# Interface replacements in a minibinder against a thioesterase domain-containing protein

The target was a thioesterase domain-containing protein from Alphaproteobacteria.

Target sequence: MTTPNLATEGWRLRDSRQFPNTIGTLWERDIDGLPSLGMICEPGHDNGNGAMHGGIVATLCDIGLGCVVGQFRNPDPHAPRVQSATIQLNISFAGAIFQGQLVESRGRIGRATRSLTFASGELVVGEEVVATMQGVFKVVPIRAPA

Starting binder sequence: GRPELAAQLRGLPETEDQAIRINQIVPVTRLYSRSDDSREALDIFDQLEEVAEAMFADPNPPALEVARDLLNEARALQ

Predicted structure:
Amino acid sequence: MTTPNLATEGWRLRDSRQFPNTIGTLWERDIDGLPSLGMICEPGHDNGNGAMHGGIVATLCDIGLGCVVGQFRNPDPHAPRVQSATIQLNISFAGAIFQGQLVESRGRIGRATRSLTFASGELVVGEEVVATMQGVFKVVPIRAPA
Amino acid sequence: GRPELAAQLRGLPETEDQAIRINQIVPVTRLYSRSDDSREALDIFDQLEEVAEAMFADPNPPALEVARDLLNEARALQ
Repeated sequence: MTTPNLATEGWRLRDSRQFPNTIGTLWERDIDGLPSLGMICEPGHDNGNGAMHGGIVATLCDIGLGCVVGQFRNPDPHAPRVQSATIQLNISFAGAIFQGQLVESRGRIGRATRSLTFASGELVVGEEVVATMQGVFKVVPIRAPA
Repeated sequence: GRPELAAQLRGLPETEDQAIRINQIVPVTRLYSRSDDSREALDIFDQLEEVAEAMFADPNPPALEVARDLLNEARALQ
């Protein structure tokens, strides 16, 4: 089984060097100026019944919204970074994701206040919605490095 | 009380977007109602009220009224 050539479709590797990298290779690209997260479903993602485990789906929902929130809160890459944390996440699992499929996020900002960002979106395989998600993200202090 | 107000609010959306926002406002309100940091909690409640005003004021004033009552009960715990 060969992986599609995501680089020719505008995808680039996302290197977070944190928890997300423990679940497999993450990709990102911009669609209409908004970040989209991508992942190919691999054998290690199996839920025991041939489909991507719901925990991986939930992780993609969280990161997929988080990258849109991060871009929204950090429009100038040379300014000090504003970090947000998820404080509420709703997910509806609308369809299965099978091995070899590319799942992609589509996120958007609904409303933002001084320290709260309300974001929503979908995960898709091709044009089929496989999950919907809504999240509330709170600006948090950046902890100093050790 | 707050369980009654939360249930009342969940019954008042007129759109799916309003229902989604209610299902975010209620649990975030509950989360900060028990916060040890009262200044932060009150600031969060002010921001949630701002969101409720933006979502409900013109198209759904009854939902805005109940959302304000819920937030005021949460403020009283601080």

All structures and outcomes below reflect a computed view of the interface, and none was measured in a laboratory.

## 1. Mutant A54Q

A54Q was examined, and the prediction was reduced binding relative to the starting design. Ala54, in binder helix 3, had packed against target Arg111, whereas glutamine only grazed Arg111 and Ala112. Binder Gln47 also lost its packing against target Ser115. The longer, polar side chain probably fitted poorly where a methyl group had sufficed.

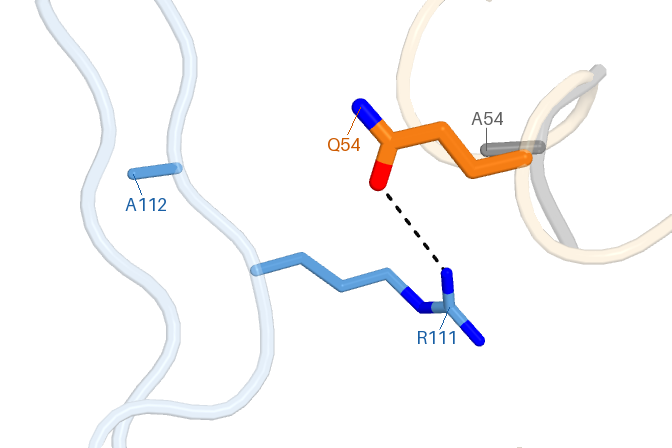
A54Q is shown with target Arg111 and Ala112, with the old side chain in gray, the new one in orange and target residues in blue. Dashes in these pictures mark polar contacts in a single prediction; some don't hold up in repeat predictions, and the text doesn't count them.

## 2. Mutant E40R/E50D

The E40R/E50D mutant was predicted to bind far worse than the running best, still the starting design. No reliable binding geometry emerged. In binder helix 3, Glu40 had packed against target Lys138 and formed a salt bridge with it, while Glu50 had only brushed target Thr113. Arginine would turn that salt bridge into a repulsion, a plausible cause, although the two replacements were not separated.

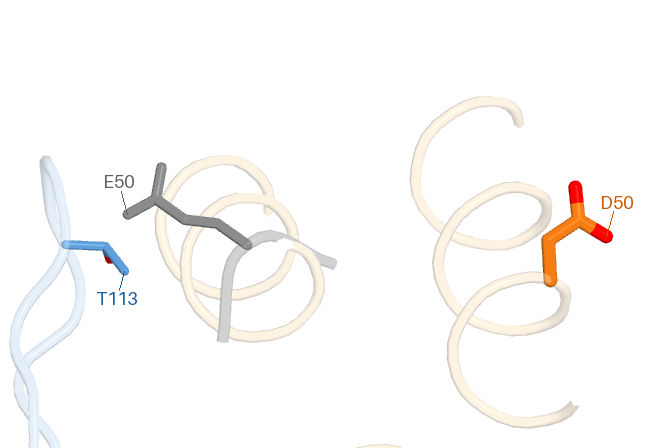
E50D is shown with target Thr113, with the mutant laid onto the earlier design's pose.

## 3. Mutant Q47H

For Q47H, predicted binding deteriorated sharply, and the binder could not be placed with confidence. Gln47, in binder helix 3, had packed along target Thr113 to Leu116, hydrogen bonding to Thr113 and Ser115 and to the backbone of Arg114, Ser115 and Leu116. A glutamine amide can donate and accept hydrogen bonds from the end of a flexible arm. The rigid histidine ring presumably could not reproduce that arrangement.

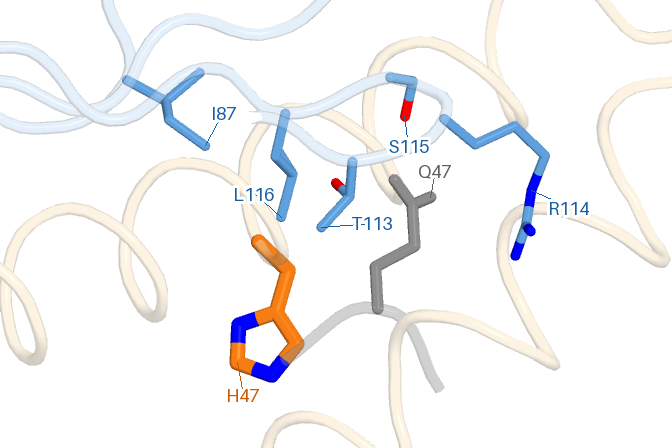
Q47H is superimposed on the earlier pose, with target Ile87, Thr113, Arg114, Ser115 and Leu116.

## 4. Mutant L31I/E50D

Evaluation of L31I/E50D gave a prediction of greatly reduced binding, with no dependable model of the complex. Leu31, in binder helix 2, had made only marginal contact with target Ile87, as had binder Glu50 with target Thr113. Those contacts did not explain so large a loss. Both new residues favor helices less than those they replaced, so an effect on the binder's fold was possible.

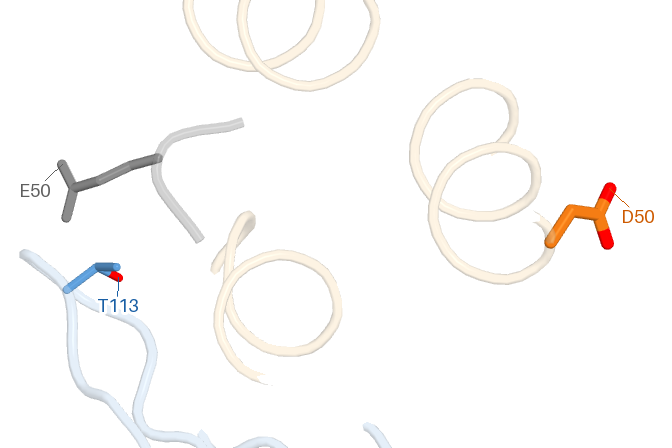
E50D appears with target Thr113 in an overlay of the mutant on the earlier pose.

## 5. Mutant Y32H/Q47H

The Y32H/Q47H mutant was computed to bind the target much worse, and its placement was uncertain. Tyr32, in binder helix 2, had rested against target Lys138, and binder Gln47 had held the target loop around Ser115. Because Q47H alone had been similarly damaging, nothing could be concluded about histidine at position 32.

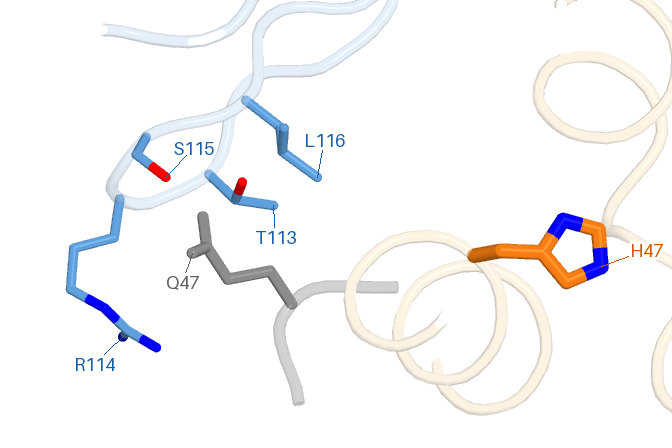
Q47H is overlaid on the earlier pose, with target Thr113, Arg114, Ser115 and Leu116.

## 6. Mutant N23H/Q47E

The finding for N23H/Q47E was that predicted binding deteriorated. His23 in binder helix 2, like the original asparagine, scarcely reached target Gln88 and Asn90. Binder Glu47 kept the hydrogen bonds to target Thr113 and Ser115 and gained a salt bridge with Arg114, but lost the bond to the Arg114 backbone and the packing against Leu116. Glutamate has the shape of glutamine without its hydrogen bond donor, which may have outweighed the new charge pair. A contribution from N23H could not be excluded.

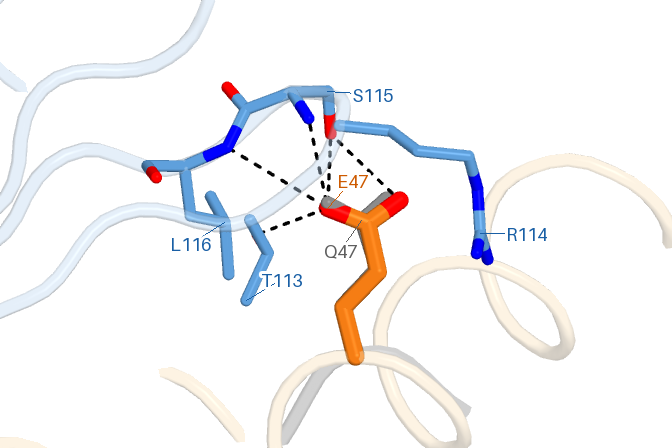
Q47E is shown with target Thr113, Arg114, Ser115 and Leu116.

## 7. Mutant M55E/D58P

M55E/D58P was examined, and the prediction was enhanced binding. Met55, in binder helix 3, had made no consistent contact, whereas Glu55 packed against target Arg111 and formed a salt bridge with it. Binder loop position 58 had no stable target contact as either residue. The gain came even though binder Arg21 now lay near the like charge of Arg111 and binder Gln47 stopped packing against target Ser115. The salt bridge was the likeliest explanation, but proline might also have stiffened the loop. Both replacements were carried forward in the new running best.

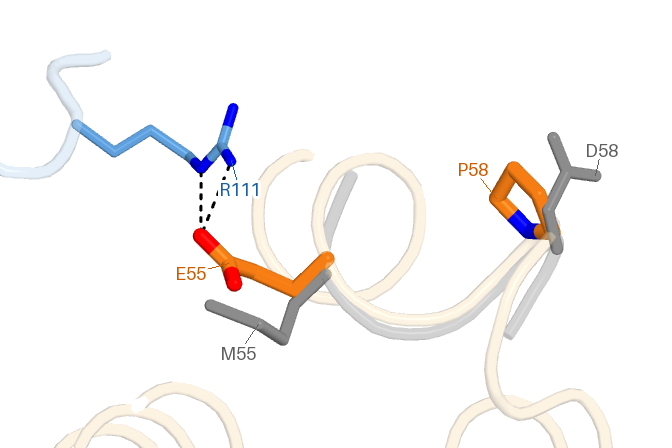
M55E and D58P are shown with target Arg111.

## 8. Mutant V28F/I44V

The V28F/I44V mutant was predicted to bind far worse than the new running best. In binder helix 2, Phe28 kept valine's contacts with target Ile87 and Val136 and also reached Leu116. In helix 3, Ile44 had packed against target Leu116 and Lys138, but the shorter valine only skimmed Lys138. Binder Pro27 also lost its packing against target Gln88. The ring may have crowded the interface while valine left a gap, though neither effect was isolated.

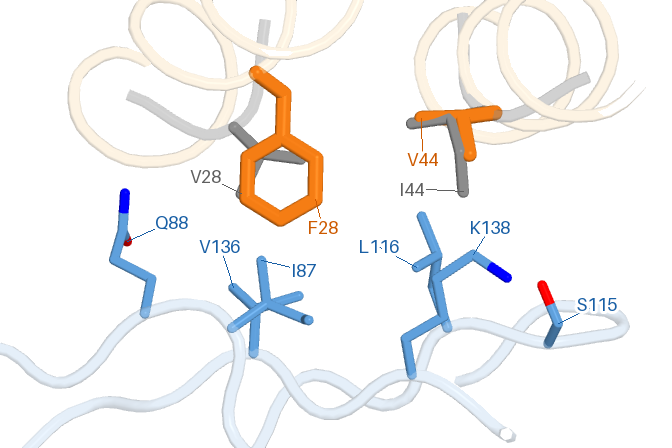
V28F and I44V are shown with target Ile87, Gln88, Ser115, Leu116, Val136 and Lys138.

## 9. Mutant I44D/Q47E

For I44D/Q47E, modelled binding deteriorated severely, and no trustworthy complex was obtained. Aspartate put a short, charged group where binder Ile44 had covered target Leu116 and Lys138, and glutamate removed the amide of binder Gln47. Q47E had done less harm in mutant 6, which suggested that a charge beside the nonpolar Leu116 was costly, although the two mutants had different backgrounds.

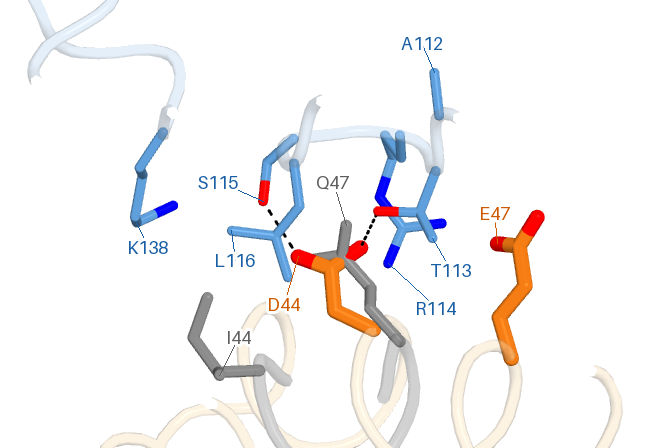
Q47E and I44D are shown with target Ala112 to Leu116 and Lys138.

## 10. Mutant P27G

Evaluation of P27G gave a prediction of stronger binding. Pro27, in binder helix 2, had packed against target Gln88, which glycine hardly touched. Binder Arg21 also no longer sat close to the positive charge of target Arg111. Proline lacks the backbone hydrogen used in helical bonding, so its removal may have relaxed the helix and eased that repulsion. P27G joined M55E/D58P in the running best.

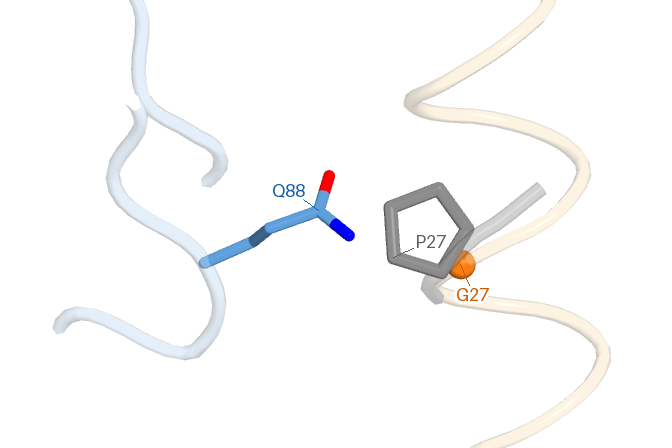
P27G is shown with target Gln88.

## 11. Mutant R30S/S38P

The R30S/S38P mutant was computed to bind far worse than the running best and had no well-defined bound position. Neither Arg30 in binder helix 2 nor Ser38 in helix 3 had steadily engaged the target, so contacts offered no explanation. Proline might have disturbed helix 3, or serine might have weakened helix 2.

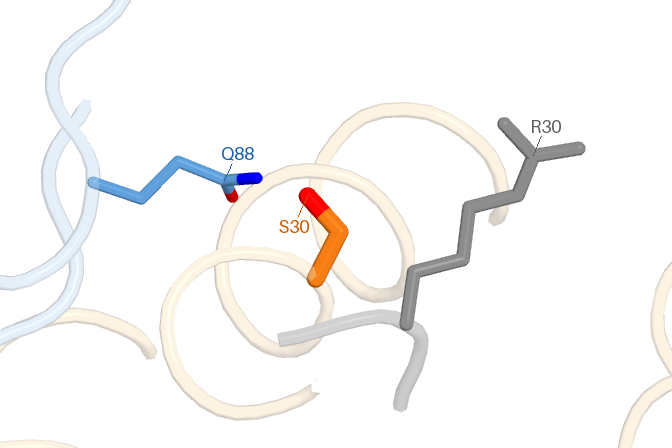
R30S is shown with target Gln88, with the mutant superimposed on the earlier pose.

## 12. Mutant P13A

The finding for P13A was that predicted binding held about steady. This binder loop position made no persistent target contact before or after the replacement. Binder Gln47 lost its packing against target Leu116, apparently at little cost while its hydrogen bonds remained. The replacement was not carried forward.

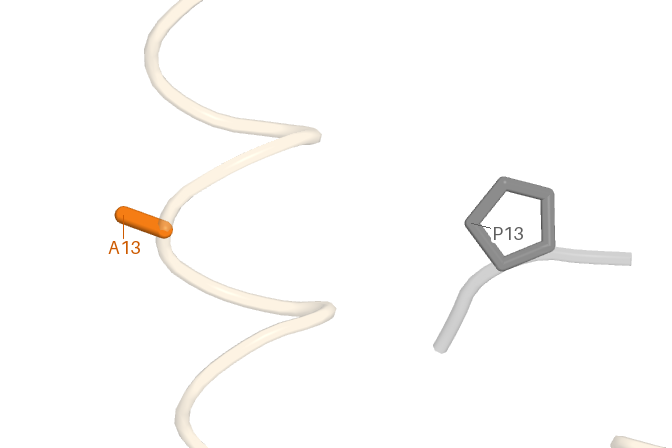
P13A is shown with the old binder laid onto the new pose and no target residue near enough to draw.

## 13. Mutant Q24M/V51T

Q24M/V51T was examined, and the prediction was greatly reduced binding. Gln24, in binder helix 2, had lain against target Phe118 and Val136. Methionine kept Val136 and added Gln88, Gln134 and Gly135, but left Phe118. Thr51, in binder helix 3, retained valine's contacts with target Arg111 and Phe118 while introducing a hydroxyl group. Either replacement could have impaired packing around Phe118, and the wider reach of methionine evidently did not compensate.

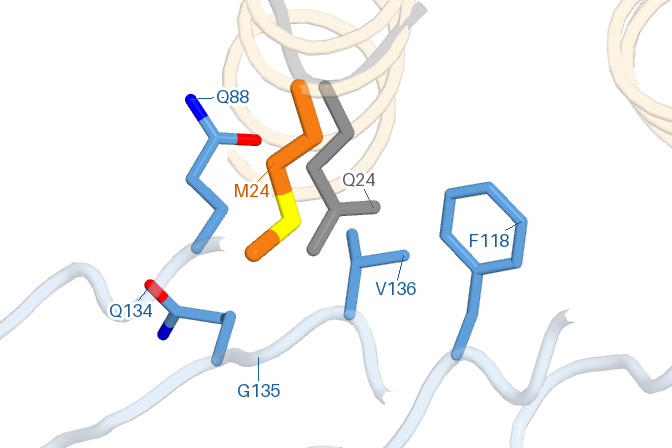
Q24M is shown with target Gln88, Phe118, Gln134, Gly135 and Val136.

## 14. Mutant A54G

The A54G mutant was predicted to bind the target worse. Binder Gly54 formed a backbone hydrogen bond to target Arg111 in place of alanine's packing. The loss of the methyl group, and perhaps of helix stability, seemed to outweigh that bond. Together with A54Q, this suggested that the site suited a side chain that was small but still able to pack.

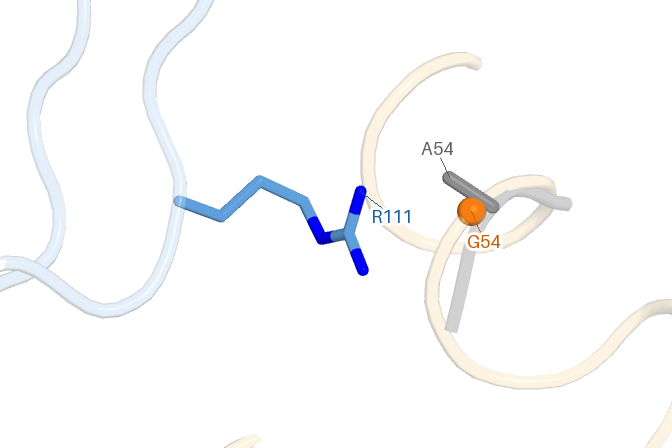
A54G is shown with target Arg111.

## 15. Mutant E55Y

For E55Y, computed binding deteriorated. Binder Tyr55 still packed against target Arg111 but could not form the salt bridge. Binder Gln24 and Glu50 gained packing against target Gln88 and Thr113, respectively, while binder Arg21 lost target Phe118 and binder Val51 lost Arg111. This single replacement supported the inference that the negative charge at position 55 was useful, although tyrosine's bulk may also have mattered.

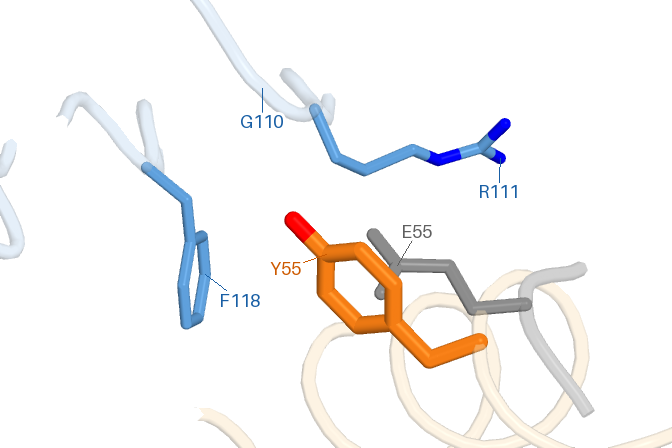
E55Y is shown with target Gly110, Arg111 and Phe118.

## 16. Mutant Q24N/Q47H

Evaluation of Q24N/Q47H gave a prediction of much weaker binding, without a credible bound arrangement. Asparagine shortened the binder side chain that had reached target Phe118 and Val136, and histidine again removed the amide that had bonded to the target loop. Q47H could have accounted for the loss by itself, leaving the effect of Q24N unresolved.

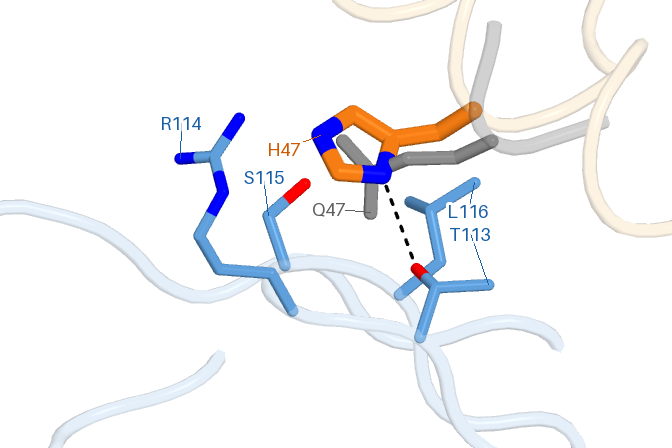
Q47H is shown with target Thr113, Arg114, Ser115 and Leu116.

## Final design and target preferences

The overall best was mutant 10, carrying P27G/M55E/D58P. It was predicted to bind far better than the starting design, with a confidently modelled interface.

Final binder sequence: GRPELAAQLRGLPETEDQAIRINQIVGVTRLYSRSDDSREALDIFDQLEEVAEAEFAPPNPPALEVARDLLNEARALQ

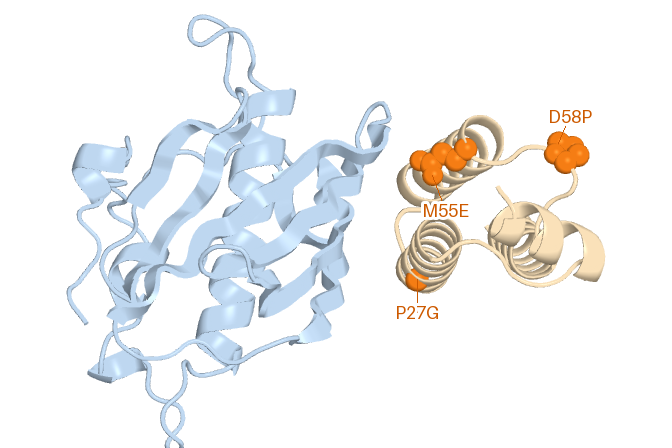
The final complex is shown with the target in pale blue, the binder in pale orange and the side chains that differ from the start as orange spheres.

The predictions favored binder helices 2 and 3 lying across the target's strands, with aliphatic side chains on its nonpolar surface. Binder Val28 and Leu31 met target Ile87, Ile44 and Leu48 met target Leu116, and Val51 met target Phe118. Binder Gln24 spanned target Phe118 and Val136, while binder Ile20, Arg21 and Tyr32 packed against target Gln134, Phe118 and Lys138, respectively.

The clearest preference was for glutamine at binder position 47, hydrogen bonded along target Thr113 to Leu116. Acidic binder residues matched the surrounding positive charges: Glu40 with target Lys138, Asp43 with target Arg114 and Glu55 with target Arg111. Alanine was favored at binder position 54, and glycine over proline at 27.

The predictions argued against histidine at binder position 47, glutamine or glycine at 54, and tyrosine at 55. Less directly, paired replacements argued against a positive charge at 40, a shorter or charged residue at 44, added bulk at 28 and disturbed packing around target Phe118. They also cautioned against replacements likely to weaken the binder's helices, even at positions with little or no target contact.